A nanobody against a Eubacteriales minor capsid protein

One proline in a strand of the target, a minor capsid protein from Eubacteriales, lies against both a tyrosine and a tryptophan of the starting nanobody. Around it spreads a site of strands and loops, with a helix at the edge.

Target sequence: MSILQALQDFLEGYEGMELRPLGEILTDLTRAAPPSYSLAPAGGGTATQDVVGNRYYPSRYHFFALECAGDEADRAENYDFLESLASWLEDQEDQGNYPELPGRYSVEGIAVQYATLYDISQNGAGLYQVQIELTIKKEVVPNG

Starting nanobody: EVQLVESGGGLVQAGGSLRLSCVASGITIETRLMAWYRQPPGNERDWVATILYDIKIYADSVKGRFTVSRDNAKNTLYLQMNSLEPEDTATYYCWDQASEIWGQGTLVTVSS

Predicted structure:
């Protein structure tokens, strides 16, 4: 199971959220149409190492929401949802609840940066982005 | 089968420009979330730009210098890179979100 898949499974624990590819067109984006959510890699960073040899990797992801954003009421609702998601992620961090990883890997932290509306398409769809950073620990192999 | 083939990389002097292409087969790119990533030598792959319909978003480090676009008739994704800096040196990859397929990459080297 990839880190991306583990994070997706974790996010789907939030209020029954369902993530799927954004490549499916919403040709009639109205307020009645359900929003589409997806996850994409955003990049890594420089690993650090503790005194016993465990490695810690930052691993960043973009959560995307494609939603109706044609007027100010729509945008306010979209922003409220994304703030609630960010708060839920902060709660998970505070409780030590993390995505599960196999083997010597574990998630040790979740950080979230709040949503940005990047743009609105010609048909009134808005693409919103929330950045999620995981701190991934790789345990050192014991000397054997 | 989905295939993405990047091209257009090469050696360019700082301040120069370069246009990368990503030709797709097995999908129609017009309706898909597509993105460019880059992997600097010795570093992790980082996000550069995303396009969905006419929506285009960019990493802060390239905003104002890079432009993502597509030609639906040619089923080709582009990355126009202007005002290149040595820090832009990397292998550039295109990515299709729905299939999670990466291209093979094209190397861009920016000399000072």
């Amino acid at each position: 199971m990839s880190i991306l898949q583990a994070l997706q499974d974790f996010l789907e624990g939030y209020e029954g959220m369902e993530l799927r590819p954004l490549g499916e067109i919403l040709t009639d984006l109205t307020r009645a149409a359900p929003p589409s959510y997806s996850l994409a890699p955003a990049g890594g960073g420089t690993a650090t190492q503790d005194v016993v040899g465990n490695r810690y990797y930052p691993s960043r992801y973009h959560f995307f929401a494609l939603e109706c954003a044609g007027d100010e009421a729509d945008r306010a609702e979209n922003y409220d949802f994304l703030e609630s998601l960010a708060s839920w992620l902060e709660d998970q961090e505070d409780q030590g609840n993390y995505p599960e990883l196999p083997g010597r890997y574990s998630v040790e932290g979740i950080a979230v940066q709040y949503a940005t509306l990047y743009d609105i398409s010609q048909n009134g769809a808005g693409l919103y982005q929330v950045q999620i950073e995981l701190t991934i620990k790789k345990e050192v192999v014991p000397n054997g | 089968e989905v295939q993405l083939v990047e091209s257009g990389g090469g050696l360019v002097q700082a301040g120069g420009s370069l246009r990368l292409s990503c030709v797709a087969s097995g999908i129609t790119i017009e309706t898909r979330l597509m993105a460019w990533y880059r992997q600097p030598p010795g570093n992790e792959r980082d996000w550069v730009a995303t396009i969905l319909y006419d929506i285009k978003i960019y990493a802060d480090s390239v905003k104002g210098r890079f432009t993502v676009s597509r030609d639906n008739a040619k089923n080709t994704l582009y990355l126009q890179m202007n005002s290149l800096e040595p820090e832009d040196t990397a292998t550039y990859y295109c990515w299709d979100q729905a299939s999670e397929i990466w291209g093979q990459g094209t190397l861009v080297t920016v000399s000072s």

All structures here are computed, and every effect on binding comes from calculation rather than experiment. Numbering runs sequentially along each chain, without an antibody scheme. Mutations are always in the nanobody, and target residues are identified as such. Each mutant is built from and compared with the incumbent, the best design so far.

What does L52S do in CDR2? Predicted affinity falls. The leucine rests against target L22 and L127, and the serine mutant cannot be placed reliably on the target. A small polar side chain probably leaves these greasy neighbours poorly covered.

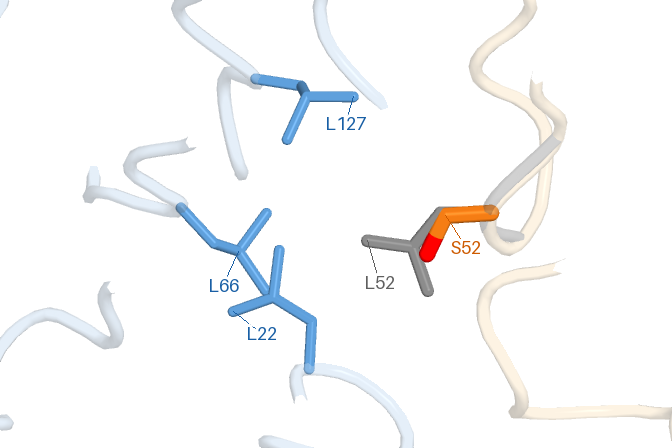
L52S, laid onto the earlier pose near target L22, L66 and L127, with the old side chain gray, the new one orange and target residues blue. Throughout, dashed lines are the polar contacts of just the one model drawn; the discussion ignores those that don't recur across predictions.

How do R32T, L52I and Q97F fare together? They are predicted to impair binding. R32 only grazes target G23, but Q97 in CDR3 hydrogen-bonds to target S38 and the L22 backbone, which a phenylalanine side chain cannot do. Isoleucine also reshapes the contact at 52. With the pose uncertain, the blame cannot be divided.

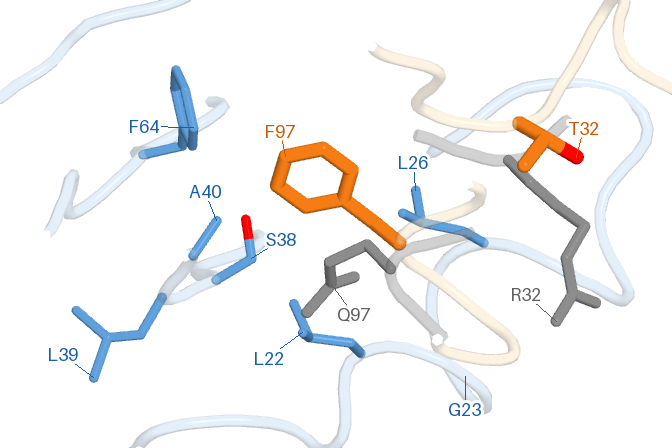
Q97F and R32T near target L22, G23, S38 and F64.

What about T31W, L33S and W95I? The modelled interface deteriorates sharply, and no dependable pose emerges. T31 hardly reaches the target, whereas L33 meets target L22 and F64, and W95 covers target A40 and P41. Shrinking both hydrophobic side chains at once is a plausible cause.

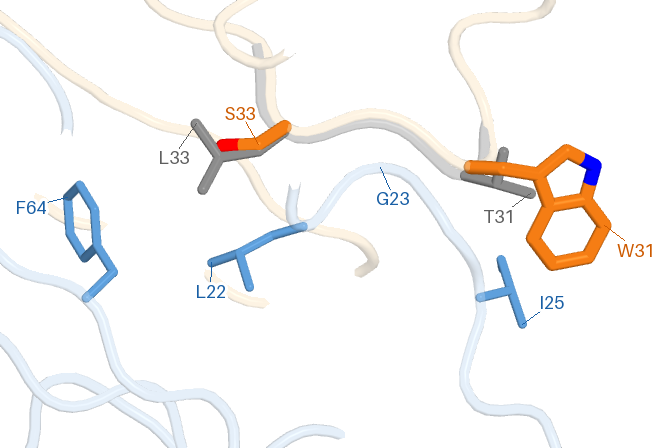
T31W and L33S, laid onto the earlier pose near target L22, G23, I25 and F64.

What happens with T31Q and I57F? Predicted affinity falls steeply. T31 skims target G23 and E24, while I57 in CDR2 leans on target Y118. A phenyl ring might be awkward there, but the mutant's placement is too uncertain to explain the loss.

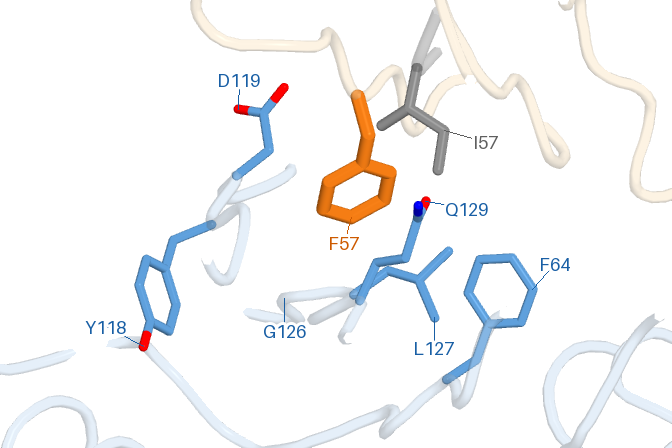
I57F near target F64, Y118, L127 and Q129.

How does CDR2 respond to Y53D, D54G and I55T? The trio is predicted to impair binding severely, leaving no trustworthy pose. In the incumbent, Y53 brushes target I25 and L26, D54 hydrogen-bonds to the target Q122 backbone, and I55 touches target D119, S121 and L127. Lost hydrophobic surface and a more flexible loop could both contribute.

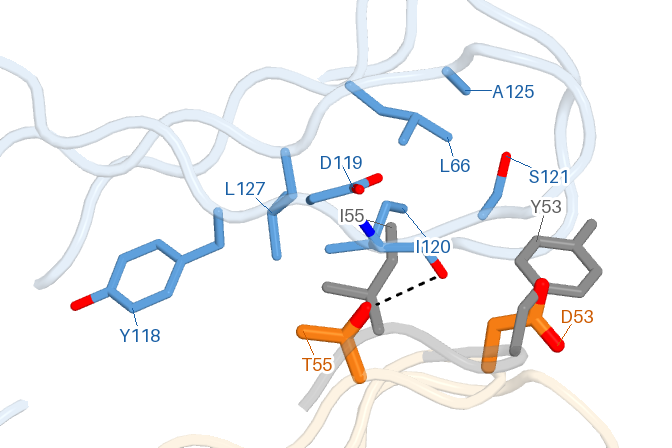
I55T and Y53D near target D119, I120, S121 and L127.

And D54S with I55T? The modelled interface deteriorates. Serine makes no consistent contact where the aspartate reached target S121 and Q122. Threonine trades the isoleucine's contacts for target Y118 and a hydrogen bond to the D119 backbone, while L52 picks up target L26. These gains apparently fail to cover the losses.

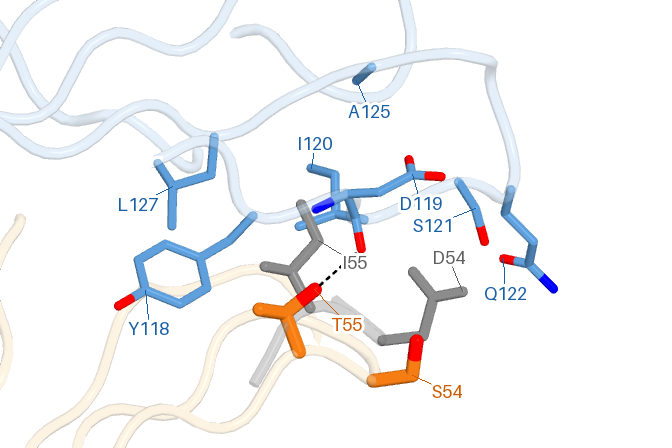
I55T and D54S near target Y118, D119, S121 and Q122.

What do Q97N and E100R do in CDR3? Predicted affinity rises, and this mutant becomes the incumbent. E100 only just reaches target L4, but the longer arginine lies against it and hydrogen-bonds to target Q5 and Q8 on the same helix. N97 keeps the bond to target S38 and gives up the one to the L22 backbone, and A98 loses target P21. The helix contacts are the likeliest benefit, though neither mutation is tested alone.

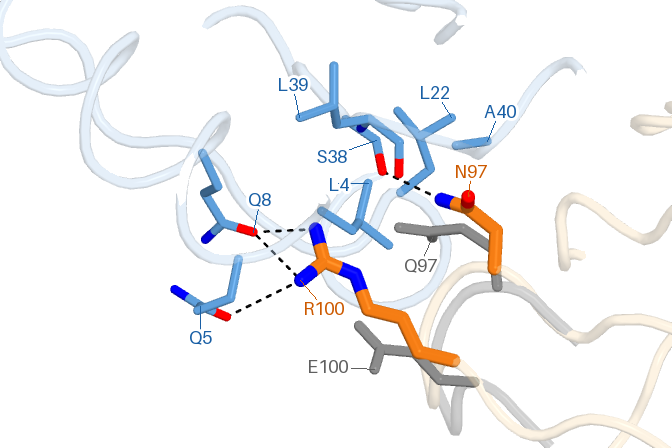
Q97N and E100R near target L4, Q5, Q8, L22 and S38.

What comes of I55N and I57V? The modelled interface deteriorates badly, with no reliable pose. I55 contacts target D119, S121 and L127, and in this incumbent I57 touches target F64 and Y118. Making one polar and shortening the other may loosen the loop's hold on these strands.

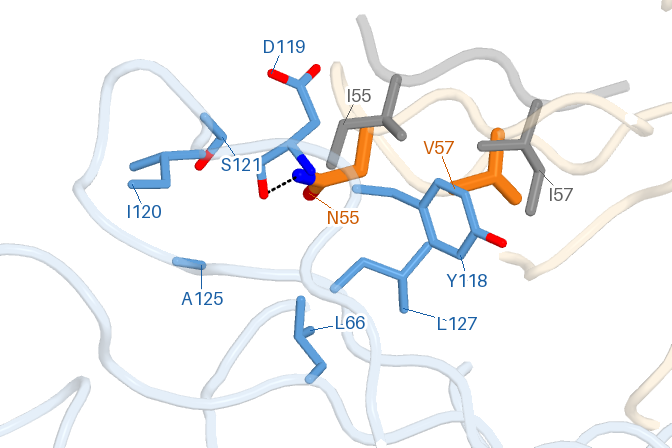
I55N and I57V near target Y118, D119, S121 and L127.

How do L33I, Y53F and R100D compare? Predicted affinity drops a long way, and the placement becomes uncertain. Phenylalanine lacks the hydroxyl of Y53, a residue now hydrogen-bonded to the target L26 backbone. Aspartate is probably too short to replace the arginine along the helix, and isoleucine alters the shape facing target L22 and F64. Any of these could matter.

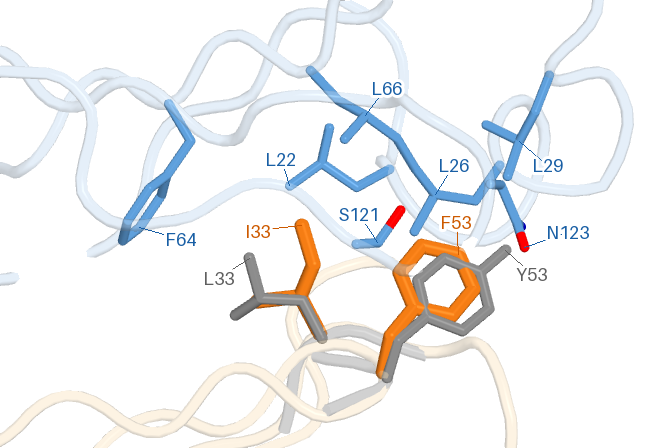
Y53F and L33I, laid onto the earlier pose near target L22, L26 and F64.

What if I55T is paired with I57V? A large fall in predicted affinity follows. T55 retains target D119 and L127 but loses S121, while V57 retains target Y118 but loses F64. The thinner packing fits the direction of the change without clearly explaining its size.

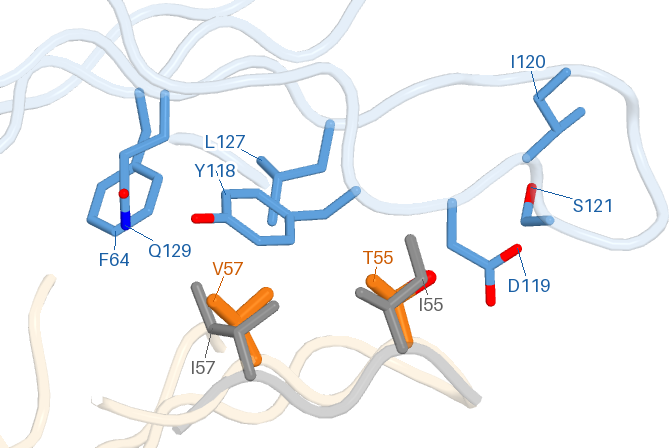
I55T and I57V near target F64, Y118, D119, S121 and L127.

What is the effect of L52H, Y53F and N97G? They are predicted to impair binding greatly, and the model finds no convincing pose. Histidine brings polarity to where leucine meets target L26 and L127. The other mutations remove the hydroxyl of Y53 and the amide that bonds to target S38, so several causes are possible.

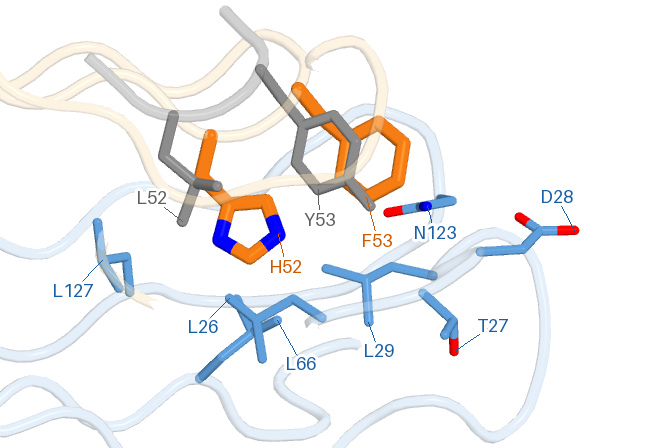
Y53F and L52H near target L26, L66 and L127.

What does L52Y do alone? The modelled interface improves, making this the new incumbent. Where leucine touches target L26 and L127, tyrosine spans target L22, I25, L66, I120 and L127. The broad ring seems to fill this hydrophobic hollow more completely. Nearby, Y53 gains packing and a backbone hydrogen bond at target I25, I55 gains target Y118, and I57 loses target F64.

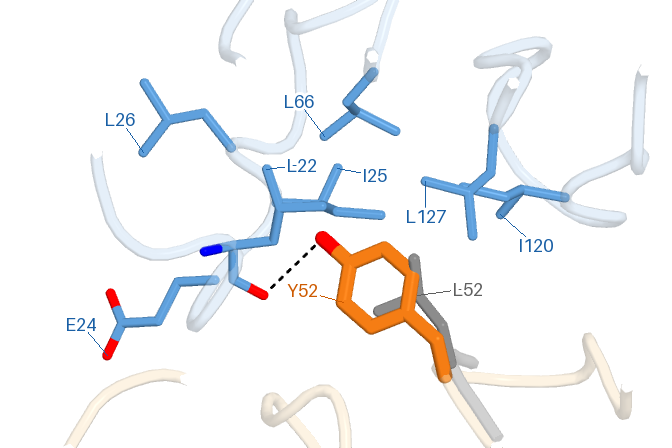
L52Y near target L22, I25, L66, I120 and L127.

How do T31W, L33F and I55F fare? Predicted affinity is essentially unchanged, so the incumbent stays. The pose shifts: W31 moves from target E24 to A32, F33 exchanges target L22 for S38 and A40 while keeping F64, and F55 reaches target L66, S121 and G126. Meanwhile W47 loses its backbone hydrogen bond with target A42, and Y53 leaves target I25. The new packing appears to be offset by what it displaces.

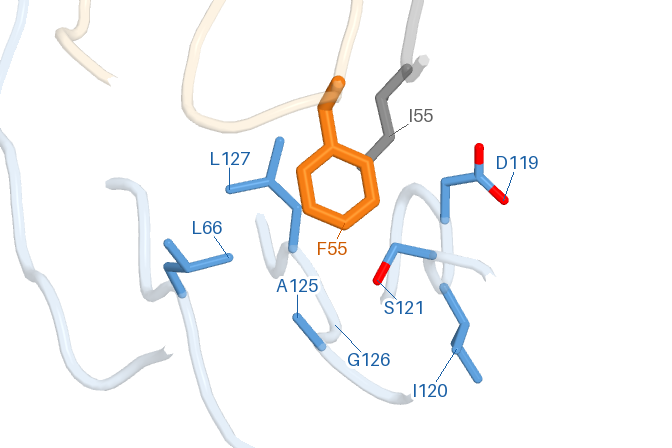
I55F near target L66, D119, I120, S121, G126 and L127.

What about D54L with R100M? The modelled interface deteriorates markedly. D54 only grazes the target here, leucine finds no lasting contact, and I55 loses target D119. Methionine still rests on target L4 but cannot keep the hydrogen bonds to Q5 and Q8. This suggests that the arginine's polar tip matters, though D54L may share the responsibility.

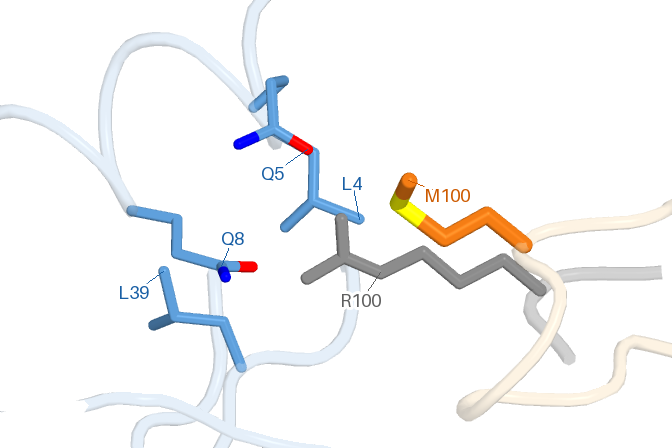
R100M near target L4, Q5 and Q8.

What happens with L33I, Y52Q and Y53R? Predicted affinity falls heavily, and the pose is unresolved. Glutamine replaces the ring in the hydrophobic hollow, arginine puts a charge where Y53 lies against target I25, and position 33 changes shape beside target F64. Losing both rings is a likely contributor.

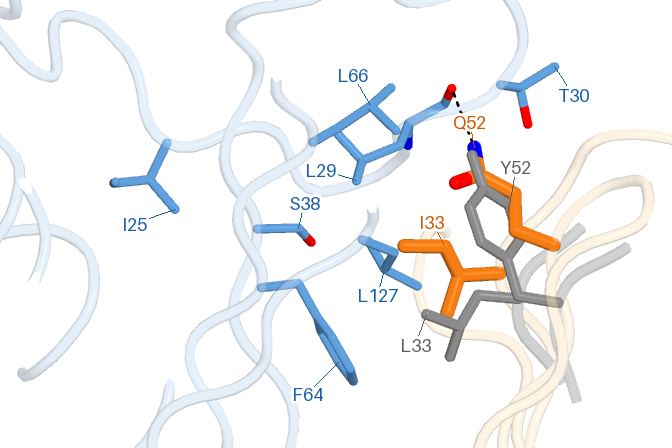
Y52Q and L33I near target I25, F64, L66 and L127.

How do T31D, I55A and I57P perform? Together they are predicted to improve binding, and all are carried into the new incumbent. Alanine gives up target Y118 and D119 but keeps I120 and L127. Proline keeps target Y118 and adds Q129, which W47 now also touches, while D54 gains target I120. A trimmer, stiffer CDR2 may seat better. D31, however, loses a backbone hydrogen bond with target E24 and puts a like charge beside it, so it may be merely tolerated.

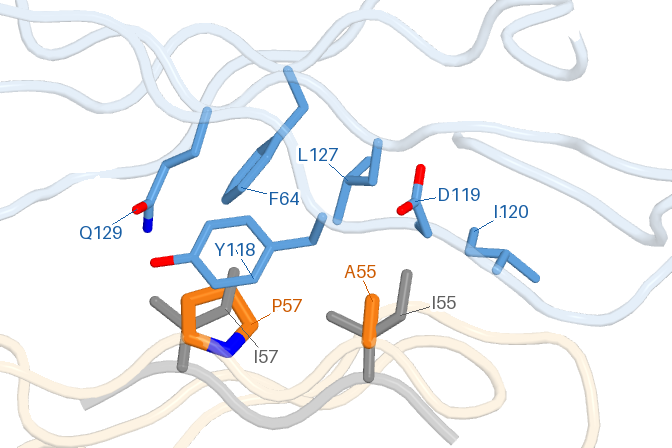
I55A and I57P near target Y118, D119, I120, L127 and Q129.

What do Y52A, P57I and A98S do? The modelled interface deteriorates greatly, and the pose shifts. A52 keeps target L66 and L127 but loses L22, I25, I120 and the hydrogen bond Y52 now makes to the G23 backbone. I57 exchanges target Q129 for F64 and L127, and S98 leaves target P21. Emptying the hollow probably matters, consistent with the single mutants at 52.

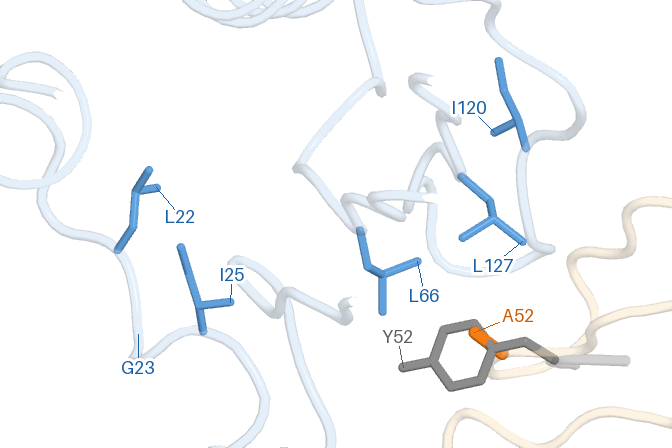
Y52A near target L22, G23, I25, L66, I120 and L127.

The best design overall carries T31D, L52Y, I55A, I57P, Q97N and E100R. Its predicted affinity is far above that of the start, and its interface is modelled with confidence.

Final nanobody: EVQLVESGGGLVQAGGSLRLSCVASGITIEDRLMAWYRQPPGNERDWVATIYYDAKPYADSVKGRFTVSRDNAKNTLYLQMNSLEPEDTATYYCWDNASRIWGQGTLVTVSS

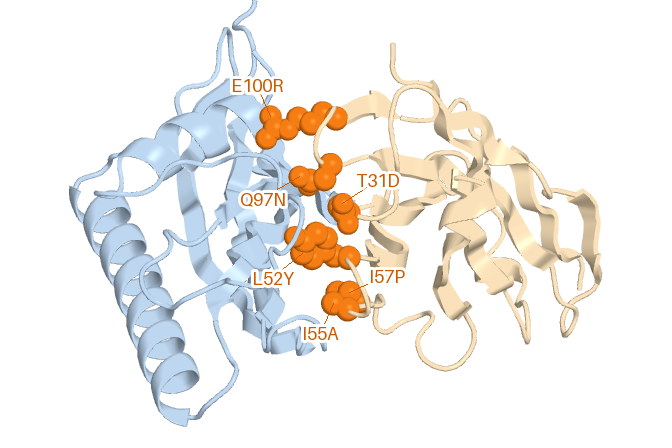
The final complex, with the target pale blue, the nanobody pale orange and side chains that differ from the start as orange spheres.

What does this target want from a binder? Most clearly, the predictions favor tyrosine at 52, filling the hollow formed by target L22, I25, L66, I120 and L127. Beside it they favor Y53 against target I25, and D54, which in the final model hydrogen-bonds to target S121. Compact alanine and proline at 55 and 57 suit the surface around target Y118, L127 and Q129, though they succeed only as part of a group. In CDR3, the favored pair is an amide at 97 for target S38 and an arginine at 100 for target L4, Q5 and Q8.

The modelled interface also rests on a hydrophobic residue at 33 against target F64, and on the aromatic Y37, W47, W95 and W102 along target A40 to A42. Of these aromatics only W95 is ever mutated, so their importance is largely inferred from structure.

The predictions argue against small or strongly polar side chains at 52. With less certainty, since the mutations come in groups, they also argue against replacing Y53 or D54, threonine or asparagine at 55, valine at 57 and removing the arginine at 100. Added bulk offers no predicted gain when it comes at the cost of existing backbone hydrogen bonds.